# Nanobody substitutions against a ketosteroid isomerase-like protein

The target is a ketosteroid isomerase-like protein from Nonomuraea.

Target sequence: MTKNVIDDFNAAFRTHDPSGLPALVAADCALENVDGAAYTGPGEALRFWSALAADETLTWTVEDVSVLGDQAVIRWRFASGGAVTRGLNLMRLRDGLIAEATGYLKVGME

Starting nanobody, numbered sequentially: DVQLQASGGGSVQAGGSLRLSCVASQNIPLNFSVGWYRQVPGSQRERVALIFLSVIDYAGSVEGRFTISRDNAKNSIYLQMNNLKPEDSAVYYCRAVGVYEYWGQGTQVTVSS

The two are predicted to dock like this:
Amino acid sequence: MTKNVIDDFNAAFRTHDPSGLPALVAADCALENVDGAAYTGPGEALRFWSALAADETLTWTVEDVSVLGDQAVIRWRFASGGAVTRGLNLMRLRDGLIAEATGYLKVGME
Amino acid sequence: DVQLQASGGGSVQAGGSLRLSCVASQNIPLNFSVGWYRQVPGSQRERVALIFLSVIDYAGSVEGRFTISRDNAKNSIYLQMNNLKPEDSAVYYCRAVGVYEYWGQGTQVTVSS
Repeated sequence: MTKNVIDDFNAAFRTHDPSGLPALVAADCALENVDGAAYTGPGEALRFWSALAADETLTWTVEDVSVLGDQAVIRWRFASGGAVTRGLNLMRLRDGLIAEATGYLKVGME
Repeated sequence: DVQLQASGGGSVQAGGSLRLSCVASQNIPLNFSVGWYRQVPGSQRERVALIFLSVIDYAGSVEGRFTISRDNAKNSIYLQMNNLKPEDSAVYYCRAVGVYEYWGQGTQVTVSS
């Protein structure tokens, strides 16, 4: 259940097709992005992720997914114009939908 | 360190336009979000607009009237403010944030009715 939701979420970014995201994200989902910006209003987190998934200039790679119960950690990287960024999202599901997410950036490149 | 220099504030009548500029002393990495915040005395700083990668987000109160843009070749961030209202009066601060956080010194916008 949790793994399948996260895999479908990640697939939206890999394929640049956000059309499946509304079925995965709770209407009241709360996101704190890596910059500290909060997206907690109705549909805000969904719109944020939909815009990123649709951006064909970004290349997303999932480095790892760790699942514990209704929580998951997605280790990700993206590339744009040769620059690479790595980070992770802590995700929590509620009733089979992503309801909370907190993003973090990795400091330093290895 | 990155230094941010904000400018372009001033006084304008309601319905007018202003363009704010924020020049960074060096390149701001792509994985930083850049944005504009505003504050009136006695209140918390509020987000006005930001750019994070392809995400552009506006506060509801300014959507359709303000446009944020970024020119990486000039290390600059802009806020075009159209159809200004008295409630837009505030000190406007530019911000760049990633693994570090940088703020400009602010520029005053005053909109008279």

Every structure and effect on binding described here comes from computation, not experiment.

## G98V

Is G98V a good or bad idea for binding?

Prediction: A bad idea; binding drops. In the binder's CDR3, G98 grazes target L105, while valine makes no lasting contact. Hydrogen bonds to target T85 and A51 also disappear, perhaps because the branched side chain shifts the loop.

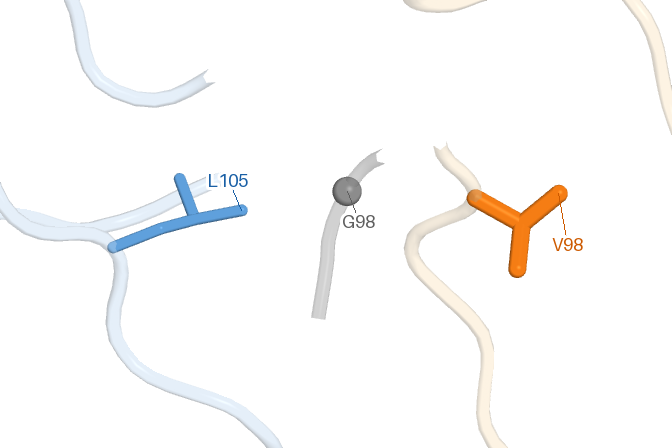
G98V near target L105, with the old residue gray, the new orange and the target blue. The close-ups each come from a single predicted structure, whose polar contacts are dashed; a bond that most other predictions lack is treated as absent in the text.

## F52L/L53K

Is the F52L/L53K mutant a better binder than the parent sequence, the best design so far?

Prediction: No, a far poorer one. In CDR2, F52 rests against target N33, V34 and F48, and L53 against target L52, L58 and F78. The mutant cannot be placed reliably; a smaller side chain and a new charge may both suit this largely hydrophobic patch poorly.

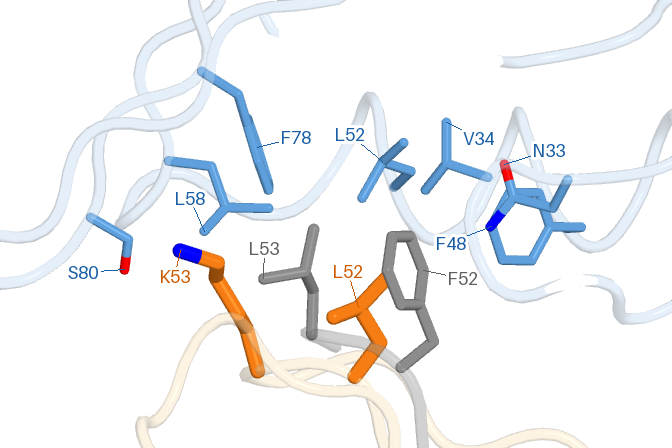
F52L/L53K among target V34, F48, L52, L58 and F78.

## V97M/V99R

How does V97M/V99R change binding?

Prediction: It erodes binding. In CDR3, methionine keeps V97's contact with target D35, while arginine trades V99's packing on target L105 and V107 for G108. Losing that hydrophobic contact may matter, but neither substitution is tested alone.

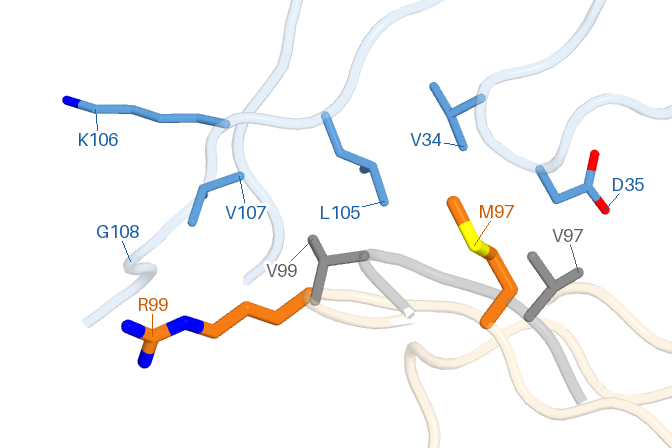
V97M/V99R with target D35, L105, V107 and G108.

## L50M/S54M

Does L50M/S54M leave the target bound more firmly?

Prediction: No, far less firmly. In CDR2, L50 skims target D35, A37 and Y39, and S54 hydrogen-bonds to target D55 and the A51 backbone. Methionine lacks serine's hydroxyl, a possible cause, though the mutant yields no dependable structure.

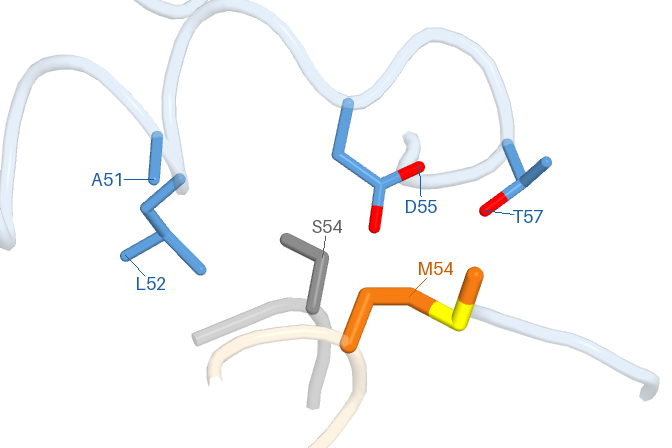
S54M beside target A51, L52, D55 and T57.

## P29D/L53F

Is P29D/L53F positive, negative or null for affinity?

Prediction: Positive, most likely, and this mutant becomes the parent sequence. Binder position 29, in CDR1, makes no stable contact either way. Binder F53 keeps leucine's contact with target F78 and exchanges target L52 and L58 for S80.

The binder shifts, bringing its F32 onto target L105 and its F52 onto target D35 and L52, while hydrogen bonds to target T85 and A51 go. Aromatic packing plausibly helps, but the two substitutions cannot be separated.

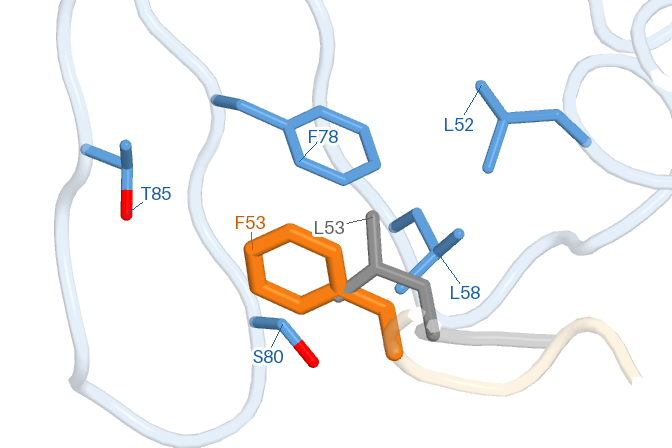
L53F with target L52, L58, F78 and S80.

## G98Q/Y100R

What is the binding outcome of G98Q/Y100R?

Prediction: A reduction. Binder Q98 brushes target L105, as glycine does, and also E110. Binder position 100 has no persistent contact before or after, so the contacts leave this loss unexplained.

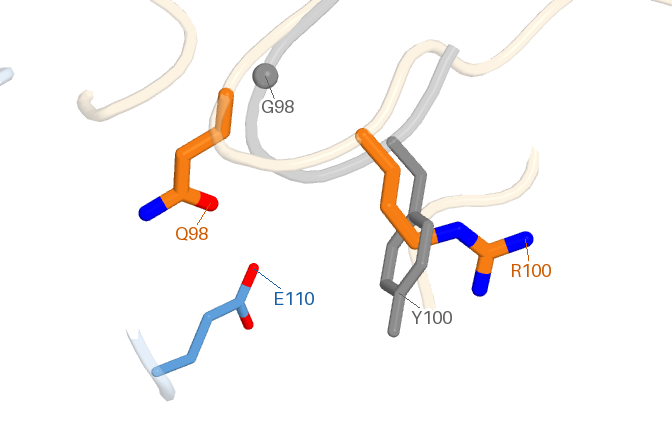
G98Q/Y100R near target E110.

## L50I/F53G

Is L50I/F53G a good or bad idea?

Prediction: A bad idea; affinity falls. Binder position 50 stays in light contact, but glycine gives up F53's packing on target F78 and S80. The missing ring is the likelier cause, even though binder F52 now reaches target F78.

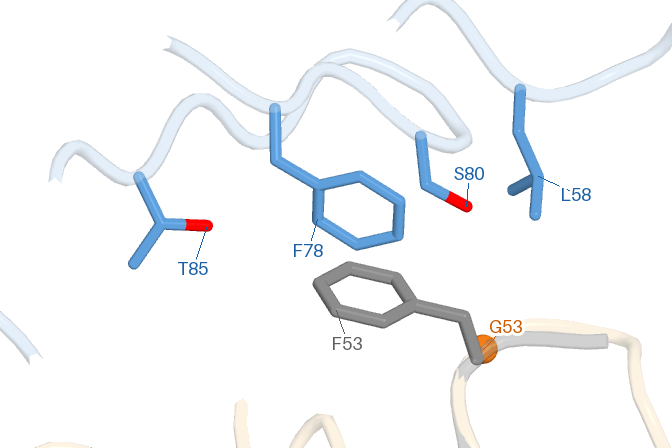
F53G facing target L58, F78, S80 and T85.

## G98Q

Does G98Q alone make a better binder than the parent sequence?

Prediction: No, they are about on par, and the parent sequence stays. Glutamine, like glycine, only grazes target L105. This suggests that the earlier G98Q/Y100R loss depends on Y100R.

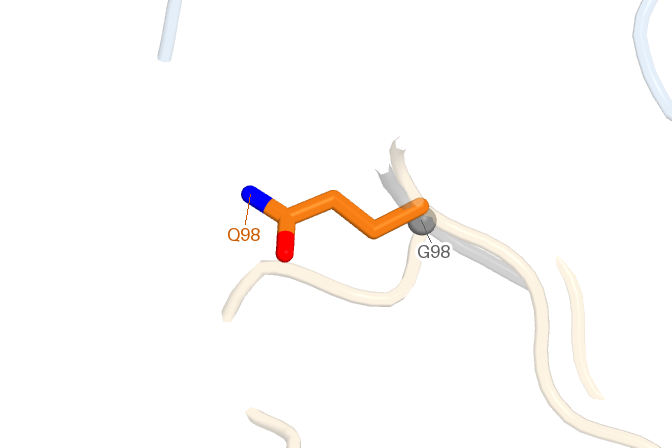
G98Q, with no target residue close enough to draw.

## S33D/F52G

What does S33D/F52G do to binding?

Prediction: It erodes binding severely. In CDR1, S33 hydrogen-bonds to target D35, while binder F52 lies against target N33, V34, D35, F48 and L52. No reliable arrangement emerges, plausibly because the mutant both sets one acid beside another and removes a central ring.

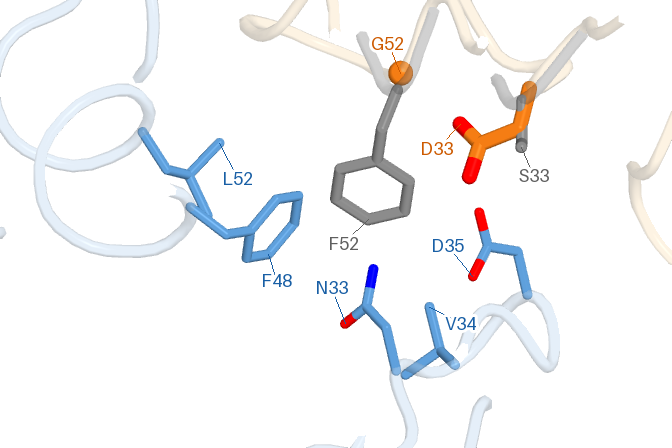
S33D/F52G laid onto the parent sequence's pose, with target N33, V34, D35, F48 and L52.

## S54A

Is the target held more firmly with S54A?

Prediction: No, less firmly. Binder S54 hydrogen-bonds to target D55, which alanine merely brushes. Since only the hydroxyl is removed, that bond probably contributes.

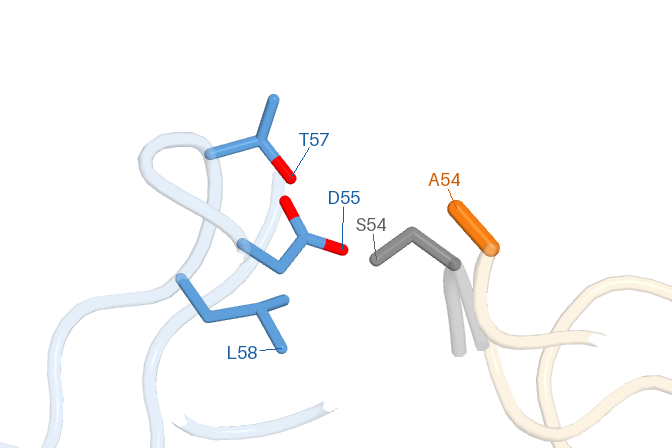
S54A beside target D55, T57 and L58.

## F52R/R95I

How does F52R/R95I rate for affinity?

Prediction: Strongly negative, most likely. In CDR3, R95 donates a hydrogen bond to the backbone of target D35, which isoleucine's side chain cannot do. Arginine at binder position 52 would bring charge toward target F48 and L52. Either could hurt, and the mutant's placement is uncertain.

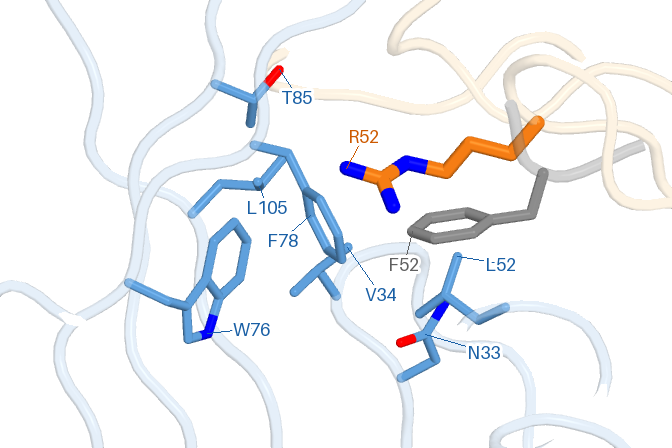
F52R with target N33, V34, L52, F78 and L105.

## S54T

What happens to binding with S54T?

Prediction: No meaningful shift, so the parent sequence keeps serine. Threonine preserves the hydrogen bond to target D55, supporting the idea that a small hydroxyl-bearing side chain suits this spot.

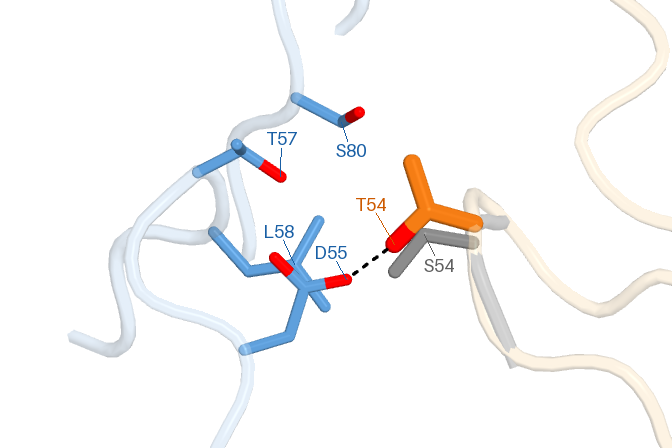
S54T beside target D55, T57, L58 and S80.

## L50K/F52H

Is L50K/F52H good or bad for binding?

Prediction: Bad; binding drops sharply. Lysine replaces L50's light contacts with a salt bridge to target D35 and a hydrogen bond to target Y39. Histidine hydrogen-bonds to target N33 but loses F52's packing on target V34, F48 and L52, and the binder shifts. The new polar contacts apparently cannot replace the hydrophobic ones.

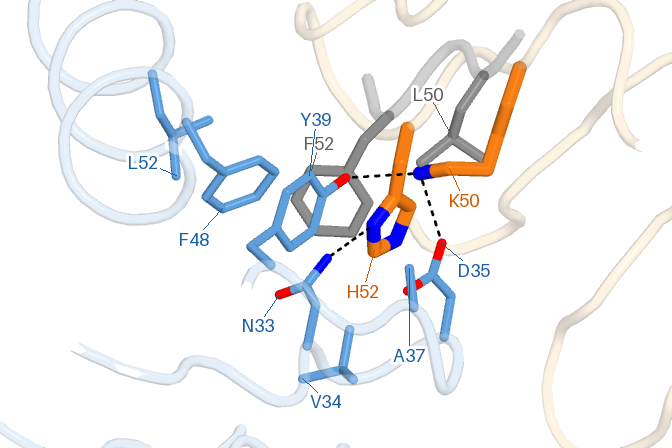
L50K/F52H among target N33, D35, Y39, F48 and L52.

## F52M

Is the F52M mutant a better binder than the parent sequence?

Prediction: No, a much poorer one. Methionine keeps most of the ring's contacts but misses target L52. Binder F53 also slips from target S80 toward T85, and binder D57 leaves target Y39. Hydrophobicity alone seems insufficient without phenylalanine's flat, rigid shape.

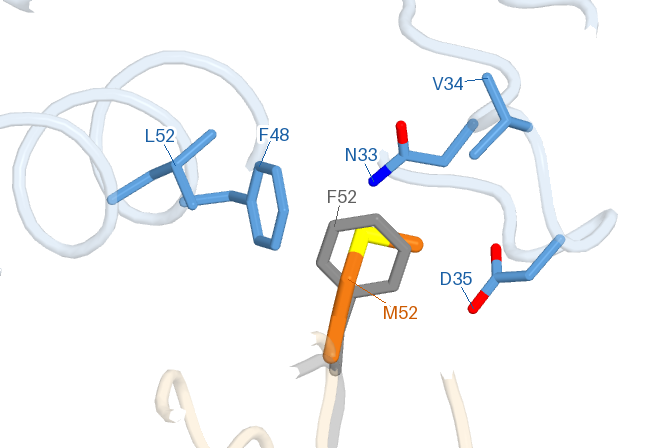
F52M against target N33, V34, D35, F48 and L52.

## S33E

How does S33E change binding?

Prediction: It weakens binding greatly. Binder S33 sits against target D35 and hydrogen-bonds to it, whereas the mutant has no trustworthy bound structure. Charge repulsion and crowding are likely reasons, consistent with S33D/F52G.

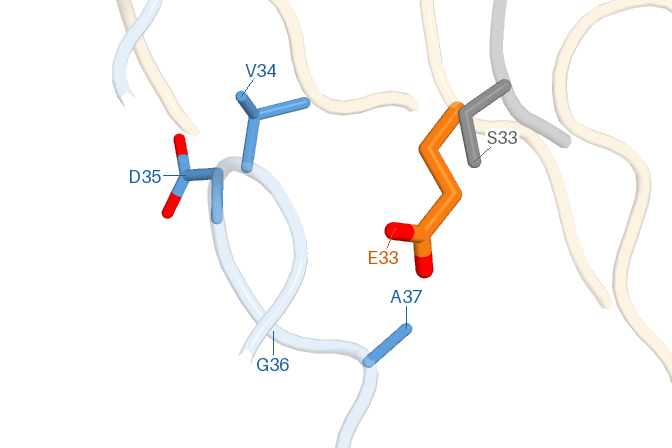
S33E near target V34, D35, G36 and A37.

## S54Y

Does S54Y leave the target bound more firmly?

Prediction: No, much less firmly. Tyrosine loses the hydrogen bond to target D55 and only skims that region. Binder V55 and D57 also come off target F48 and Y39, suggesting that the bulky ring displaces CDR2.

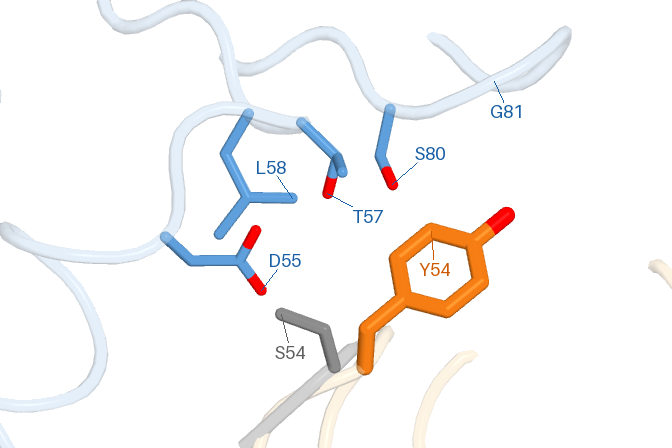
S54Y beside target D55, T57, L58 and S80.

## F52R/D57W

Is F52R/D57W positive, negative or null for affinity?

Prediction: Very negative, most likely. Tryptophan retains binder D57's contact with target Y39, but arginine replaces F52's broad packing with glancing contacts at target V34, T85 and L105. The binder shifts, and its F32 leaves target L105. Losing F52 is again the probable cause, though it is not isolated here.

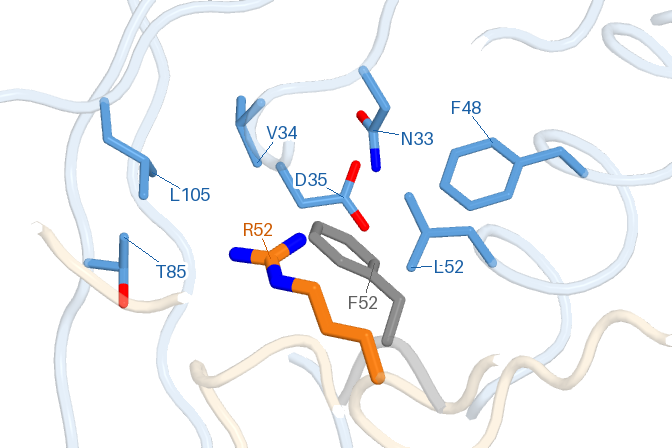
F52R with target V34, F48, L52, T85 and L105.

## G98E

What is the binding outcome of G98E?

Prediction: An improvement, and G98E joins the parent sequence. Binder G98 grazes target L105, while glutamate has no consistent partner on the target, so contacts do not explain the gain. Because the similarly sized glutamine makes little difference, charge may play a part.

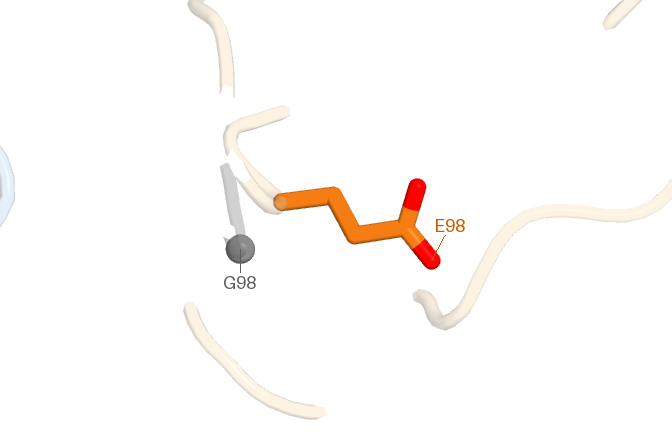
G98E, with no target residue near enough to show.

## L50W

Is L50W a good or bad idea for binding?

Prediction: A bad idea; binding drops steeply. Tryptophan hydrogen-bonds to target Y39, which leucine only brushes. However, binder F32 loses target D35, and the binder's framework R47 loses its salt bridge to target E44. The large ring may push its neighbors out of place.

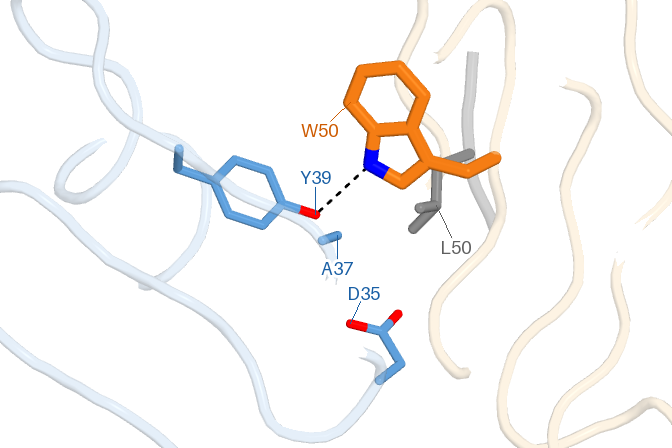
L50W near target D35, A37 and Y39.

## What does this target want from a binder?

The best design carries P29D/L53F/G98E and is predicted to bind far better than the starting nanobody, with a confidently modelled interface.

Final sequence: DVQLQASGGGSVQAGGSLRLSCVASQNIDLNFSVGWYRQVPGSQRERVALIFFSVIDYAGSVEGRFTISRDNAKNSIYLQMNNLKPEDSAVYYCRAVEVYEYWGQGTQVTVSS

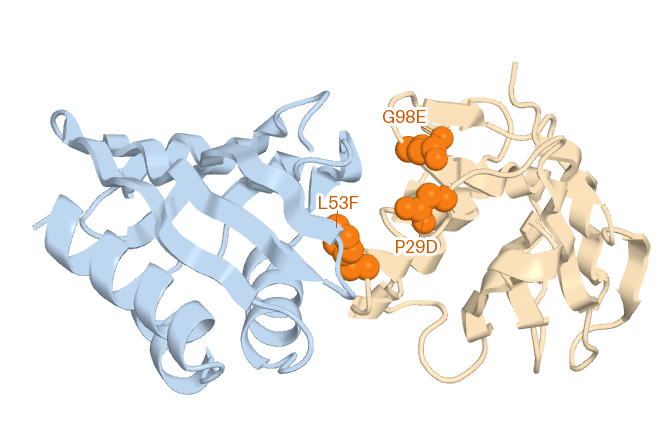
The final complex, with the target pale blue, the binder pale orange and the P29D/L53F/G98E side chains as orange spheres.

The predictions favor an aromatic core in CDR2: F52 against target N33, V34, D35, F48 and L52, and F53 against target F78 and S80. Binder V55 adds hydrophobic packing on target F48, A51 and L52, as does binder F32 on target V34 and L105.

Around that core, they favor small hydroxyl side chains: binder S33 for target D35, and serine or threonine at binder position 54 for target D55. In the final model, binder R95 hydrogen-bonds to the backbone of target D35, binder R47 pairs with target E44, and binder D57 pairs with target R47. Glutamate is preferred at binder position 98, despite lacking a stable contact.

The predictions argue against replacing binder F52, placing an acid at position 33, or putting bulky rings at positions 50 and 54. New polar contacts appear to be a poor trade when they cost existing packing.